Designing a minibinder against ribosomal protein L13

The site on 50S ribosomal protein L13 from the Parcubacteria group posed a problem of mixed chemistry: its helices and loops presented nonpolar side chains and exposed glycines amid lysines and arginines. A binder had to cover the greasy surface while accommodating the positive charges around it.

Target sequence: MKKYTIDAKGRVPGRVATEVAVLLMGKNRTDFARNRIPDVEVEVTSSAEMSLNAKKLTDKMYYSHSGFPGNLKIRSQAQLVKTKGAQEILRRAVYGMLPKNKLRAQMIKNLKIK

Starting binder, a helical protein of 83 residues: SDELWERAMEIIELLKEGRGAEEAEEFVDEAIRDEEGRETVFRAVNELERMIEAGDPEAEDAVDQLYDIMFNAYLKQELEENQ

Folding the sequences together gives this model.
């Protein structure tokens, strides 16, 4: 089993999430296989100290409301950030980056976020 | 497709010029809806990283912007699919 540790302190969440997804998929390995979960564990530390760009997230959700200014979806995402924190947001973004197959749920279990 | 990659390269050049953030957001939001688009977005990131390795100073800011755009797009897609 290969273990990776990524220190997220002060880092851009998108870069962290992309690196994690690549490692979980095993795209950086010579034995990469799309139908297998790589024997890896990825640990992210200091996720609460990432350089969050919450303004862009909020602005994007507002723009997607077709001609009707409102905060229903923005409030829902802001509540998620407030209640679940950077760890859950990072986990969900990484999960979205993984291949949409039945192995995705198992693959994400190899990710530990502190 | 060749057209998808050509658009991705246009977006990369705009980002390197300090422009095109909204165009990049629209491109990524649509592209990640299927596997070809997701691979193209990863390829675009890899291209910017190669430019950084080759000493292109404009690519460093561009790649950070693209990473942010990707993060928000994937998070939004995940929330839409599970909401």
């Amino acid at each position: 089993m290969k273990k990776y540790t990524i220190d997220a302190k002060g880092r851009v969440p998108g870069r962290v999430a992309t690196e994690v997804a690549v490692l979980l998929m095993g795209k950086n390995r010579t034995d990469f296989a799309r139908n297998r979960i790589p024997d890896v564990e990825v640990e992210v530390t200091s996720s609460a100290e990432m350089s969050l760009n919450a303004k862009k997230l909020t602005d994007k959700m507002y723009y997607s409301h077709s001609g009707f200014p409102g905060n229903l979806k923005i409030r829902s995402q802001a509540q998620l950030v407030k209640t679940k924190g950077a760890q859950e947001i990072l986990r969900r973004a990484v999960y979205g980056m993984l291949p949409k197959n039945k192995l995705r749920a198992q693959m994400i279990k190899n990710l530990k976020i502190k | 497709s060749d057209e998808l990659w050509e658009r991705a390269m246009e977006i990369i050049e705009l980002l390197k010029e300090g422009r095109g953030a909204e165009e990049a957001e629209e491109f990524v939001d649509e592209a990640i809806r299927d596997e070809e688009g997701r691979e193209t977005v990863f390829r675009a990131v890899n291209e910017l990283e190669r430019m950084i390795e080759a000493g292109d100073p404009e690519a460093e800011d561009a790649v950070d912007q693209l990473y942010d755009i990707m993060f928000n797009a994937y998070l939004k897609q995940e929330l839409e699919e599970n909401q």

Every structure and every effect on binding described here came from a prediction model, and none was measured. Each mutant was made from, and compared with, the best design so far, called the template. All substitutions were in the binder, and target residues are identified as such.

1. The first mutant combined Asn72 to Thr and Lys76 to Arg in helix 4, where Asn72 grazed target Leu57 and Lys76 lay against target Met61. Computed binding was essentially unchanged, and the template stayed. Thr72 met target Lys60, while Arg76 kept the Met61 contact and hydrogen-bonded to the Lys60 backbone, with no evident net benefit.

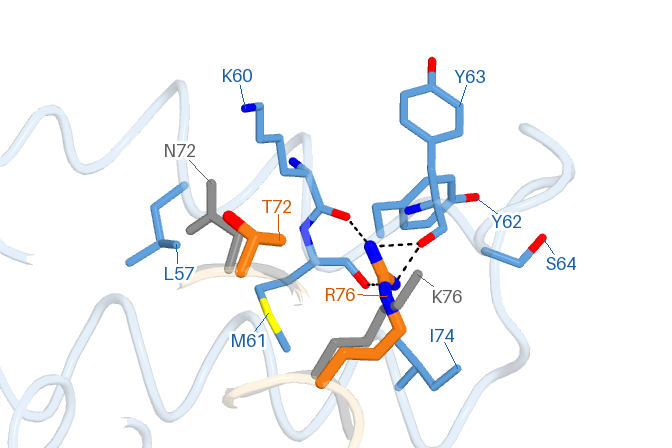
Lys76 to Arg and Asn72 to Thr near target Leu57, Lys60 and Met61, with old side chains gray, new ones orange and target residues blue. Only one of the repeated predictions is pictured each time, with dashes for its possible hydrogen bonds; the discussion ignores those that don't recur across predictions.

2. Glu49 to Gln, in helix 3, was paired with Asp64 to Arg, in helix 4. Glu49 formed a salt bridge with target Arg15, which Asp64 only brushed. The mutant ranked lower. Neither new residue held a steady contact, and the binder shifted. Removing two negative charges near an arginine while adding a positive one was probably unfavorable.

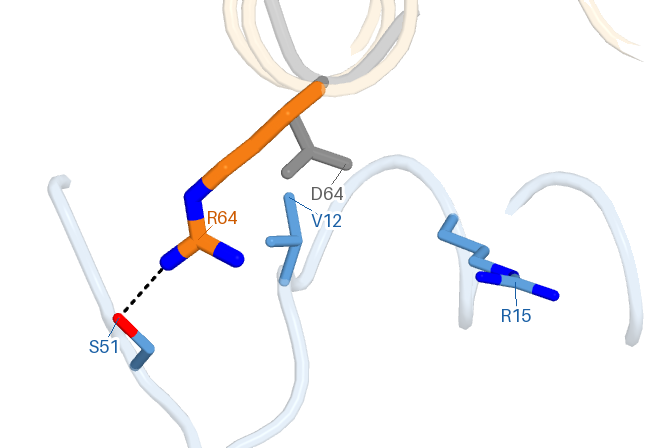
Asp64 to Arg beside target Val12, Arg15 and Ser51.

3. Tyr74 to Glu and Leu79 to Phe altered helix 4, where the tyrosine covered target Gly96 and Met97 and the leucine touched target Gln77, Leu80 and Arg92. Computed binding went down sharply, and the binder could not be placed reliably. A carboxylate would be a poor cover for that nonpolar patch, although the bulkier Phe79 may also have contributed.

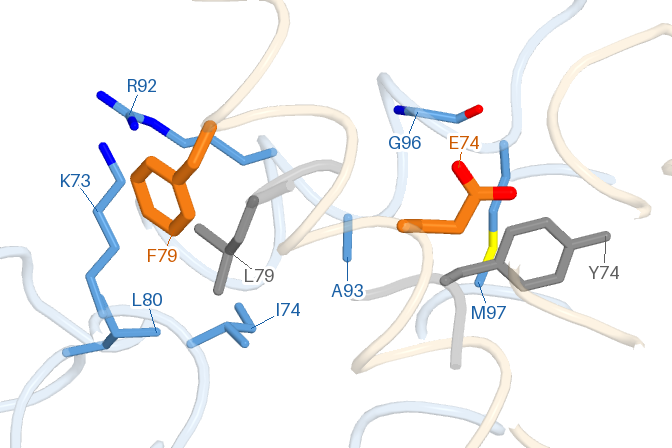
Tyr74 to Glu and Leu79 to Phe with target Leu80, Arg92, Gly96 and Met97.

4. Glu78 to Trp replaced a helix 4 residue resting against target Arg92 and Tyr95. This mutant came out ahead in the prediction and became the template. The indole lay against target Lys84 and Arg92, whose long, positively charged side chains plausibly suited an aromatic face. As the binder resettled, Asn72 gained a hydrogen bond to target Gln77 and Tyr74 reached target Ala93, though Glu81 lost its salt bridge to target Lys100.

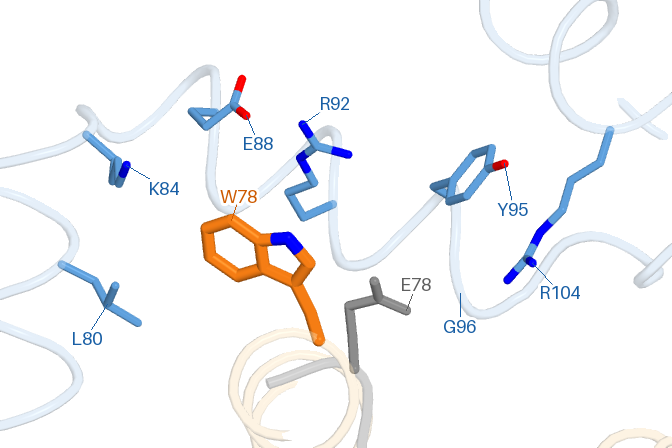
Glu78 to Trp among target Lys84, Glu88, Arg92 and Tyr95.

5. Glu25 to Gln, in helix 2, accompanied Tyr67 to Phe, in helix 4. Glu25 skimmed target Lys73, and Tyr67 lay over target Gly14, Arg15 and Thr18. The pair was inferior by the score. Gln25 had no persistent partner, and Phe67 kept the tyrosine's neighbors despite a shift of the binder. The lost charge or the lost hydroxyl could have mattered, but the contacts did not say which.

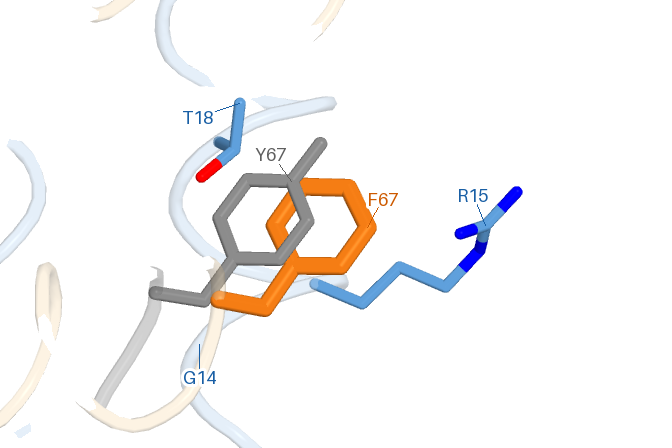
Tyr67 to Phe over target Gly14, Arg15 and Thr18.

6. Asp68 to Trp and Tyr74 to Ala came together in helix 4. Asp68 touched target Asn53, while Tyr74 covered target Ala93, Gly96 and Met97. The result was expected to be a weaker binder. Trp68 spread across a patch including target Val12, Pro13 and Leu57, and Ala74 kept the tyrosine's neighbors, presumably covering them less fully. The binder moved, however, parting Asn72 from target Gln77 and Trp78 from target Lys84, so the new contacts came at a cost.

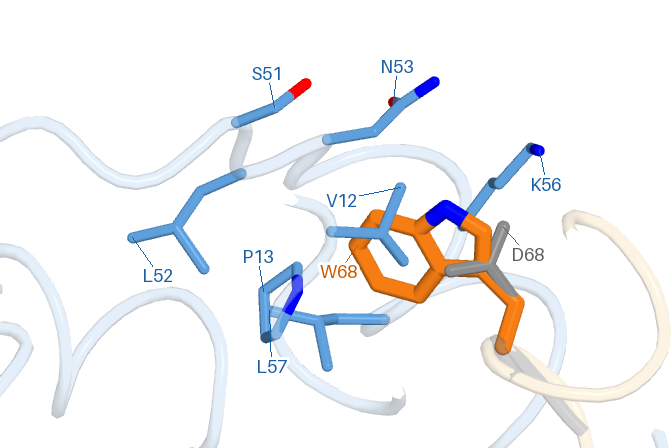
Asp68 to Trp near target Val12, Pro13, Asn53 and Leu57, with the old binder superposed on the new pose.

7. Phe42 to Tyr was combined with Tyr67 to Phe. From helix 3, Phe42 contacted target Thr18 and Met25, while Tyr67 still lay over target Gly14, Arg15 and Thr18. The mutant ranked much lower. In a shifted complex, Tyr42 left Met25 for target Val22 and Lys27, whereas Phe67 kept the same partners. The larger drop than in mutant 5 suggested that a hydroxyl was unwelcome at position 42, though neither substitution was tested alone.

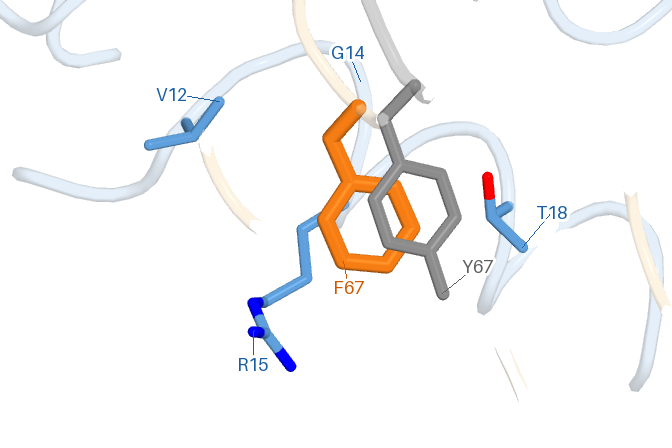
Tyr67 to Phe with target Val12, Gly14, Arg15 and Thr18.

8. Phe42 to Trp and Tyr74 to Arg changed the rings lying on target Thr18 and Met25 and on target Ala93, Gly96 and Met97, respectively. The mutant fell far behind in the prediction, which gave no dependable binding arrangement. The indole may have been too large, or the arginine ill suited to a nonpolar patch on a basic protein.

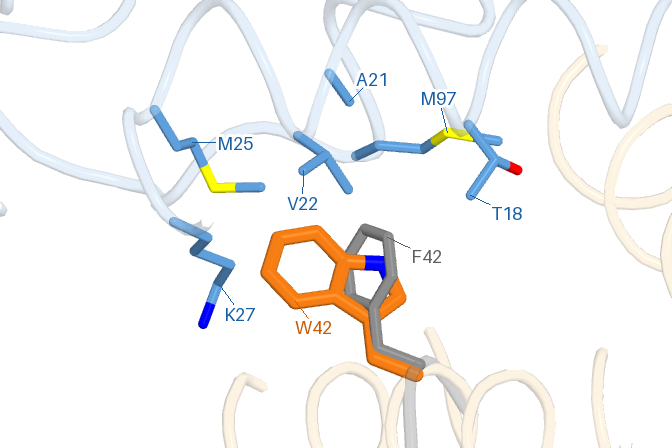
Phe42 to Trp, superposed on the template's pose, near target Thr18, Val22, Met25 and Met97.

9. Tyr74 to His was joined by Leu75 to Phe. The tyrosine covered target Ala93, Gly96 and Met97, and the neighboring leucine met target Ile89. Computed binding went down steeply, and the binder's position became uncertain. A smaller, more polar ring at 74 or crowding at 75 could each have been responsible.

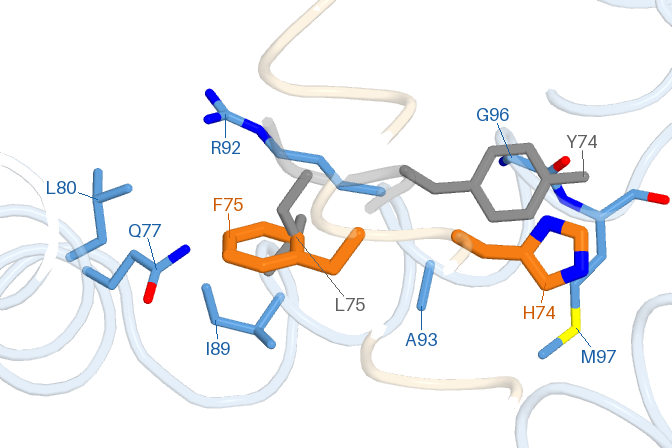
Leu75 to Phe and Tyr74 to His facing target Ile89, Ala93, Gly96 and Met97.

10. Leu75 to Ser, on its own, changed the side chain contacting target Ile89. It was greatly inferior by the score, with no trustworthy placement on the target. The leucine's modest-looking contact was apparently essential, probably because a small polar residue could not fill that hydrophobic space.

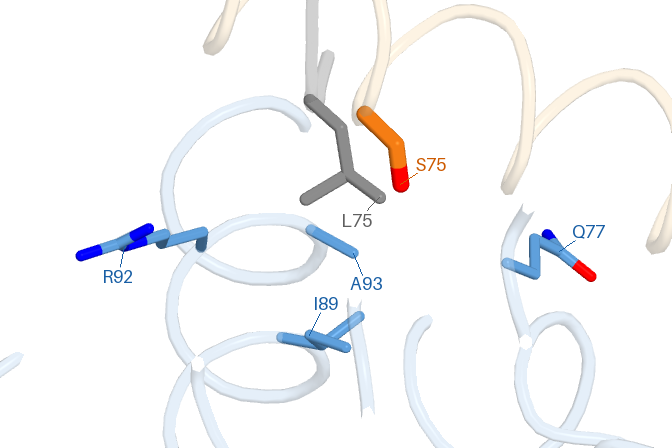
Leu75 to Ser near target Gln77, Ile89, Arg92 and Ala93.

11. Asp64 to Asn and Glu80 to Trp involved two helix 4 residues, the first just reaching target Arg15 and the second lacking any regular partner. The mutant was expected to be a stronger binder and became the template. With some movement of the binder, Trp80 settled against target Phe68 and Pro69, while Asn64 made no steady contact. Extending the nonpolar interface onto this loop was the likelier explanation, although the substitutions were not separated.

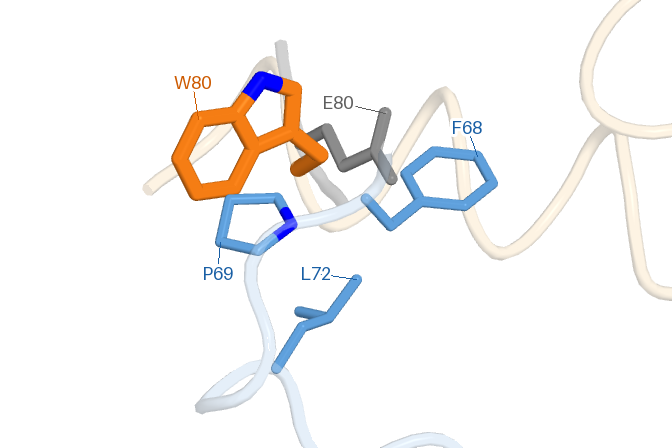
Glu80 to Trp beside target Phe68, Pro69 and Leu72, with the old binder superposed on the new pose.

12. Leu75 to Val shortened a side chain that now contacted target Leu80 as well as Ile89. Computed binding went down. Valine made only glancing contacts, and Asp68 lost its hydrogen bonds to target Asn53 and Gln77. Together with the serine and phenylalanine mutants, this suggested that the site required leucine's reach and shape as well as its hydrophobicity.

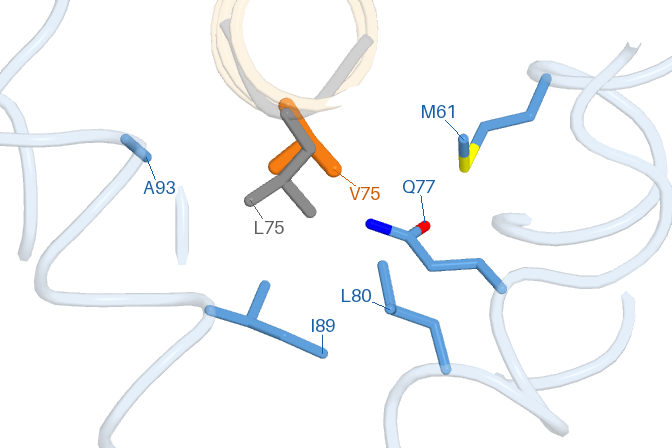
Leu75 to Val among target Met61, Leu80, Ile89 and Ala93.

13. Glu49 to Lys reversed the charge of the residue salt-bridged to target Arg15. The mutant ranked far lower. The binder adopted a different orientation, leaving Lys49 loosely near target Pro69 and Gly70. Replacing attraction with repulsion probably disfavored the original arrangement, consistent with the loss in mutant 2, where this charge was neutralized.

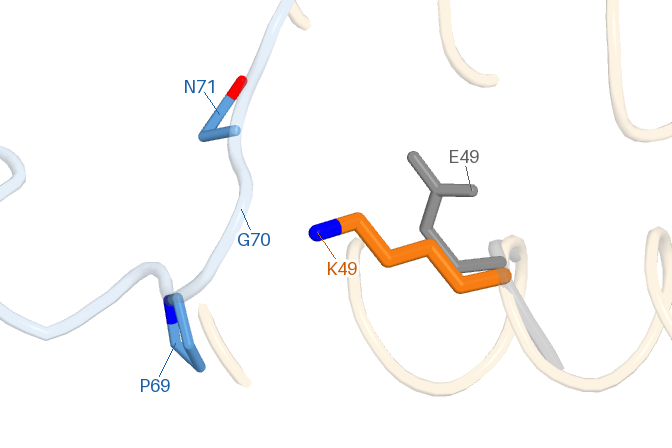
Glu49 to Lys near target Pro69, Gly70 and Asn71, with the old binder superposed on the new pose.

14. Glu39 to Asp, in helix 3, came with Leu79 to Arg. Glu39 formed salt bridges with target Lys27 and Arg34, and Leu79 touched target Leu80. The pair came out behind in the prediction. Asp39, perhaps too short, held neither bridge, while Arg79 sat near the like charge of target Arg75. Either effect could have explained the decline.

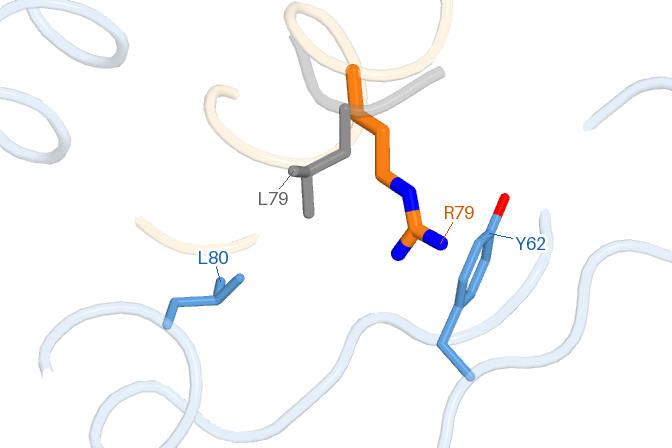
Leu79 to Arg with target Tyr62 and Leu80.

15. Ile52 to Gln, in helix 3, was paired with Tyr67 to Ser. Ile52 had no lasting target contact, whereas Tyr67 covered target Gly14, Arg15 and Thr18. Computed binding went up, and this mutant became the template. Gln52 hydrogen-bonded to target Arg15, and Ser67 bonded to that residue's backbone while staying against Gly14. The binder shifted, with Ile32 and Glu35 gaining hydrogen bonds to target Lys100 and Glu39 losing its bridge to target Lys27. Polar partners for Arg15 seemed useful, which would also fit the lower ranking of both Phe67 mutants, but neither substitution could be credited alone.

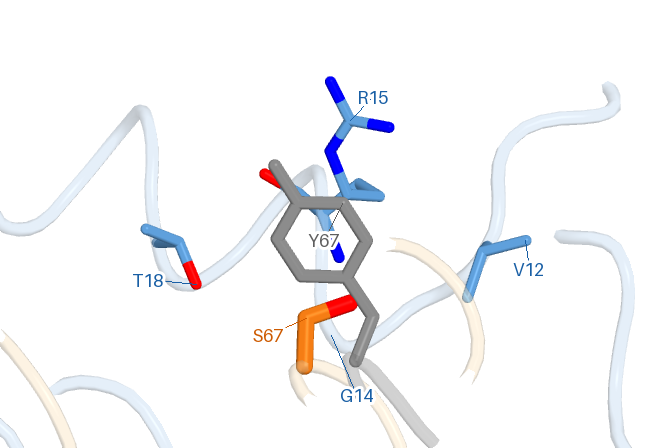
Tyr67 to Ser beside target Val12, Gly14, Arg15 and Thr18.

16. Tyr74 to Phe accompanied Leu79 to Glu. Besides covering target Gly96 and Met97, Tyr74 now hydrogen-bonded to the Gly96 backbone, and Leu79 still touched target Leu80. The mutant was predicted to be a weaker binder. Phe74 kept the nonpolar contacts without the hydrogen bond, Glu79 formed salt bridges with target Arg75 and Arg92, and Ile32 and Glu35 released target Lys100. The new ion pairs apparently did not repay those losses.

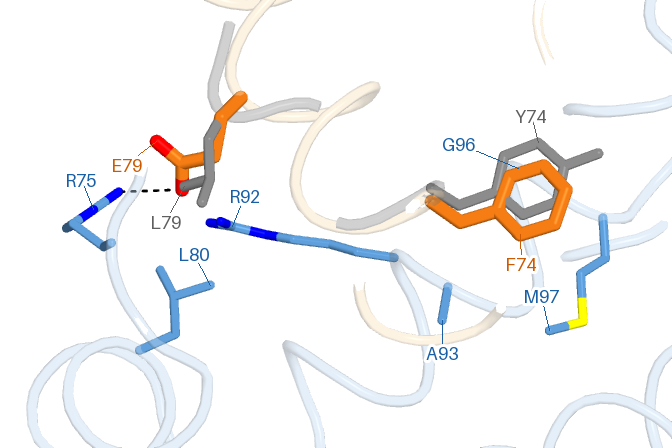
Tyr74 to Phe and Leu79 to Glu near target Arg75, Leu80, Arg92, Gly96 and Met97.

17. Phe42 to Arg and Phe71 to Met replaced two extensively engaged rings. Phe42 lay against target Thr18, Ala21, Val22, Met25 and Met97, and Phe71, in helix 4, against target Pro13, Gly14, Ala17, Ile89, Leu90 and Ala93. The mutant was far inferior by the score. The binder docked differently, with Arg42 skirting the target loop around Ser66 and Met71 moving toward target Met61 and Val81. Presumably the original arrangement relied on one or both rings filling their hydrophobic sites.

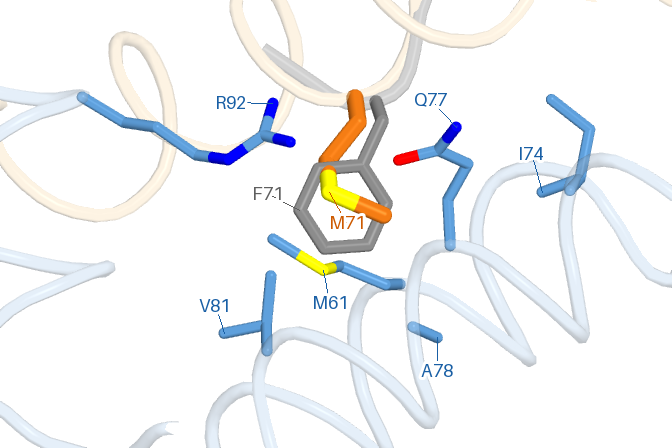
Phe71 to Met near target Met61, Gln77, Val81 and Arg92, with the old binder superposed on the new pose.

18. Glu30 to Gln neutralized a helix 2 residue in faint contact with target Ser66 and Gly67. It ranked about level with the template, which was retained. Gln30 found no steady partner, suggesting that this peripheral charge mattered little.

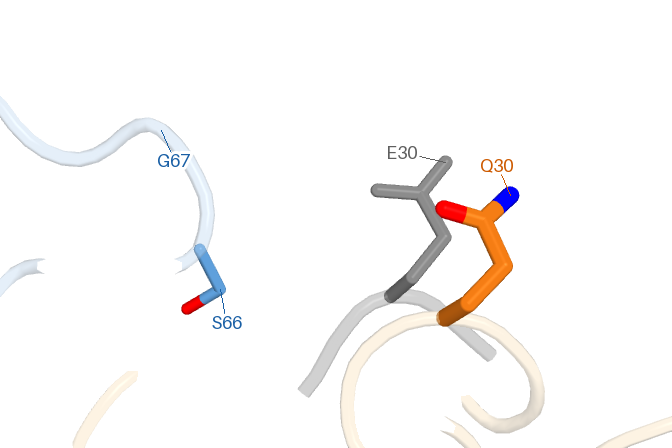
Glu30 to Gln near target Ser66 and Gly67.

The best design was mutant 15, which carried Glu78 to Trp, Asp64 to Asn, Glu80 to Trp, Ile52 to Gln and Tyr67 to Ser. It ranked far higher than the starting binder, and its interface was predicted with confidence.

Final sequence: SDELWERAMEIIELLKEGRGAEEAEEFVDEAIRDEEGRETVFRAVNELERMQEAGDPEAEDAVNQLSDIMFNAYLKQWLWENQ

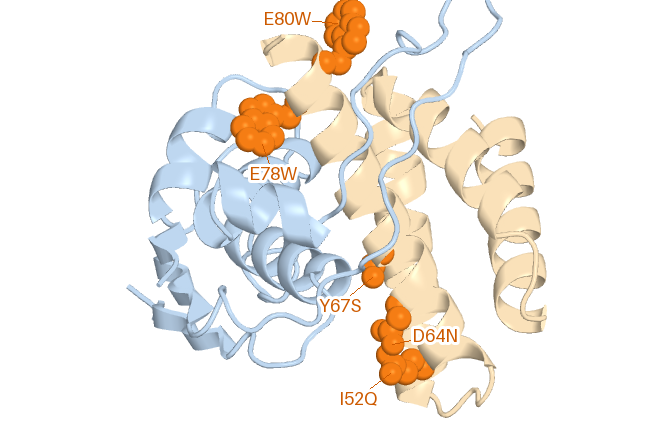
The final complex, with the target pale blue, the binder pale orange and side chains that differ from the start as orange spheres.

The predictions favored a closely fitted hydrophobic center: Phe42 against target Val22 and Met25, Phe71 between target Pro13 and Ala93, Leu75 on target Ile89, and Tyr74 over target Gly96 and Met97 with a hydrogen bond to the backbone. Of these, only Leu75 was varied alone. At the margins, they favored Trp78 against target Lys84 and Arg92, Trp80 on the target loop around Pro69, and Leu79 on target Leu80. Target Arg15 was best served by an acid at binder position 49 and neutral polar partners at 52, 64 and 67, with Asn64 also hydrogen-bonding to it in the final model. The changes to avoid, by the same predictions, were positive charge facing the target's arginines, and resizing or adding charge to the central hydrophobic residues, even when new contacts appeared elsewhere.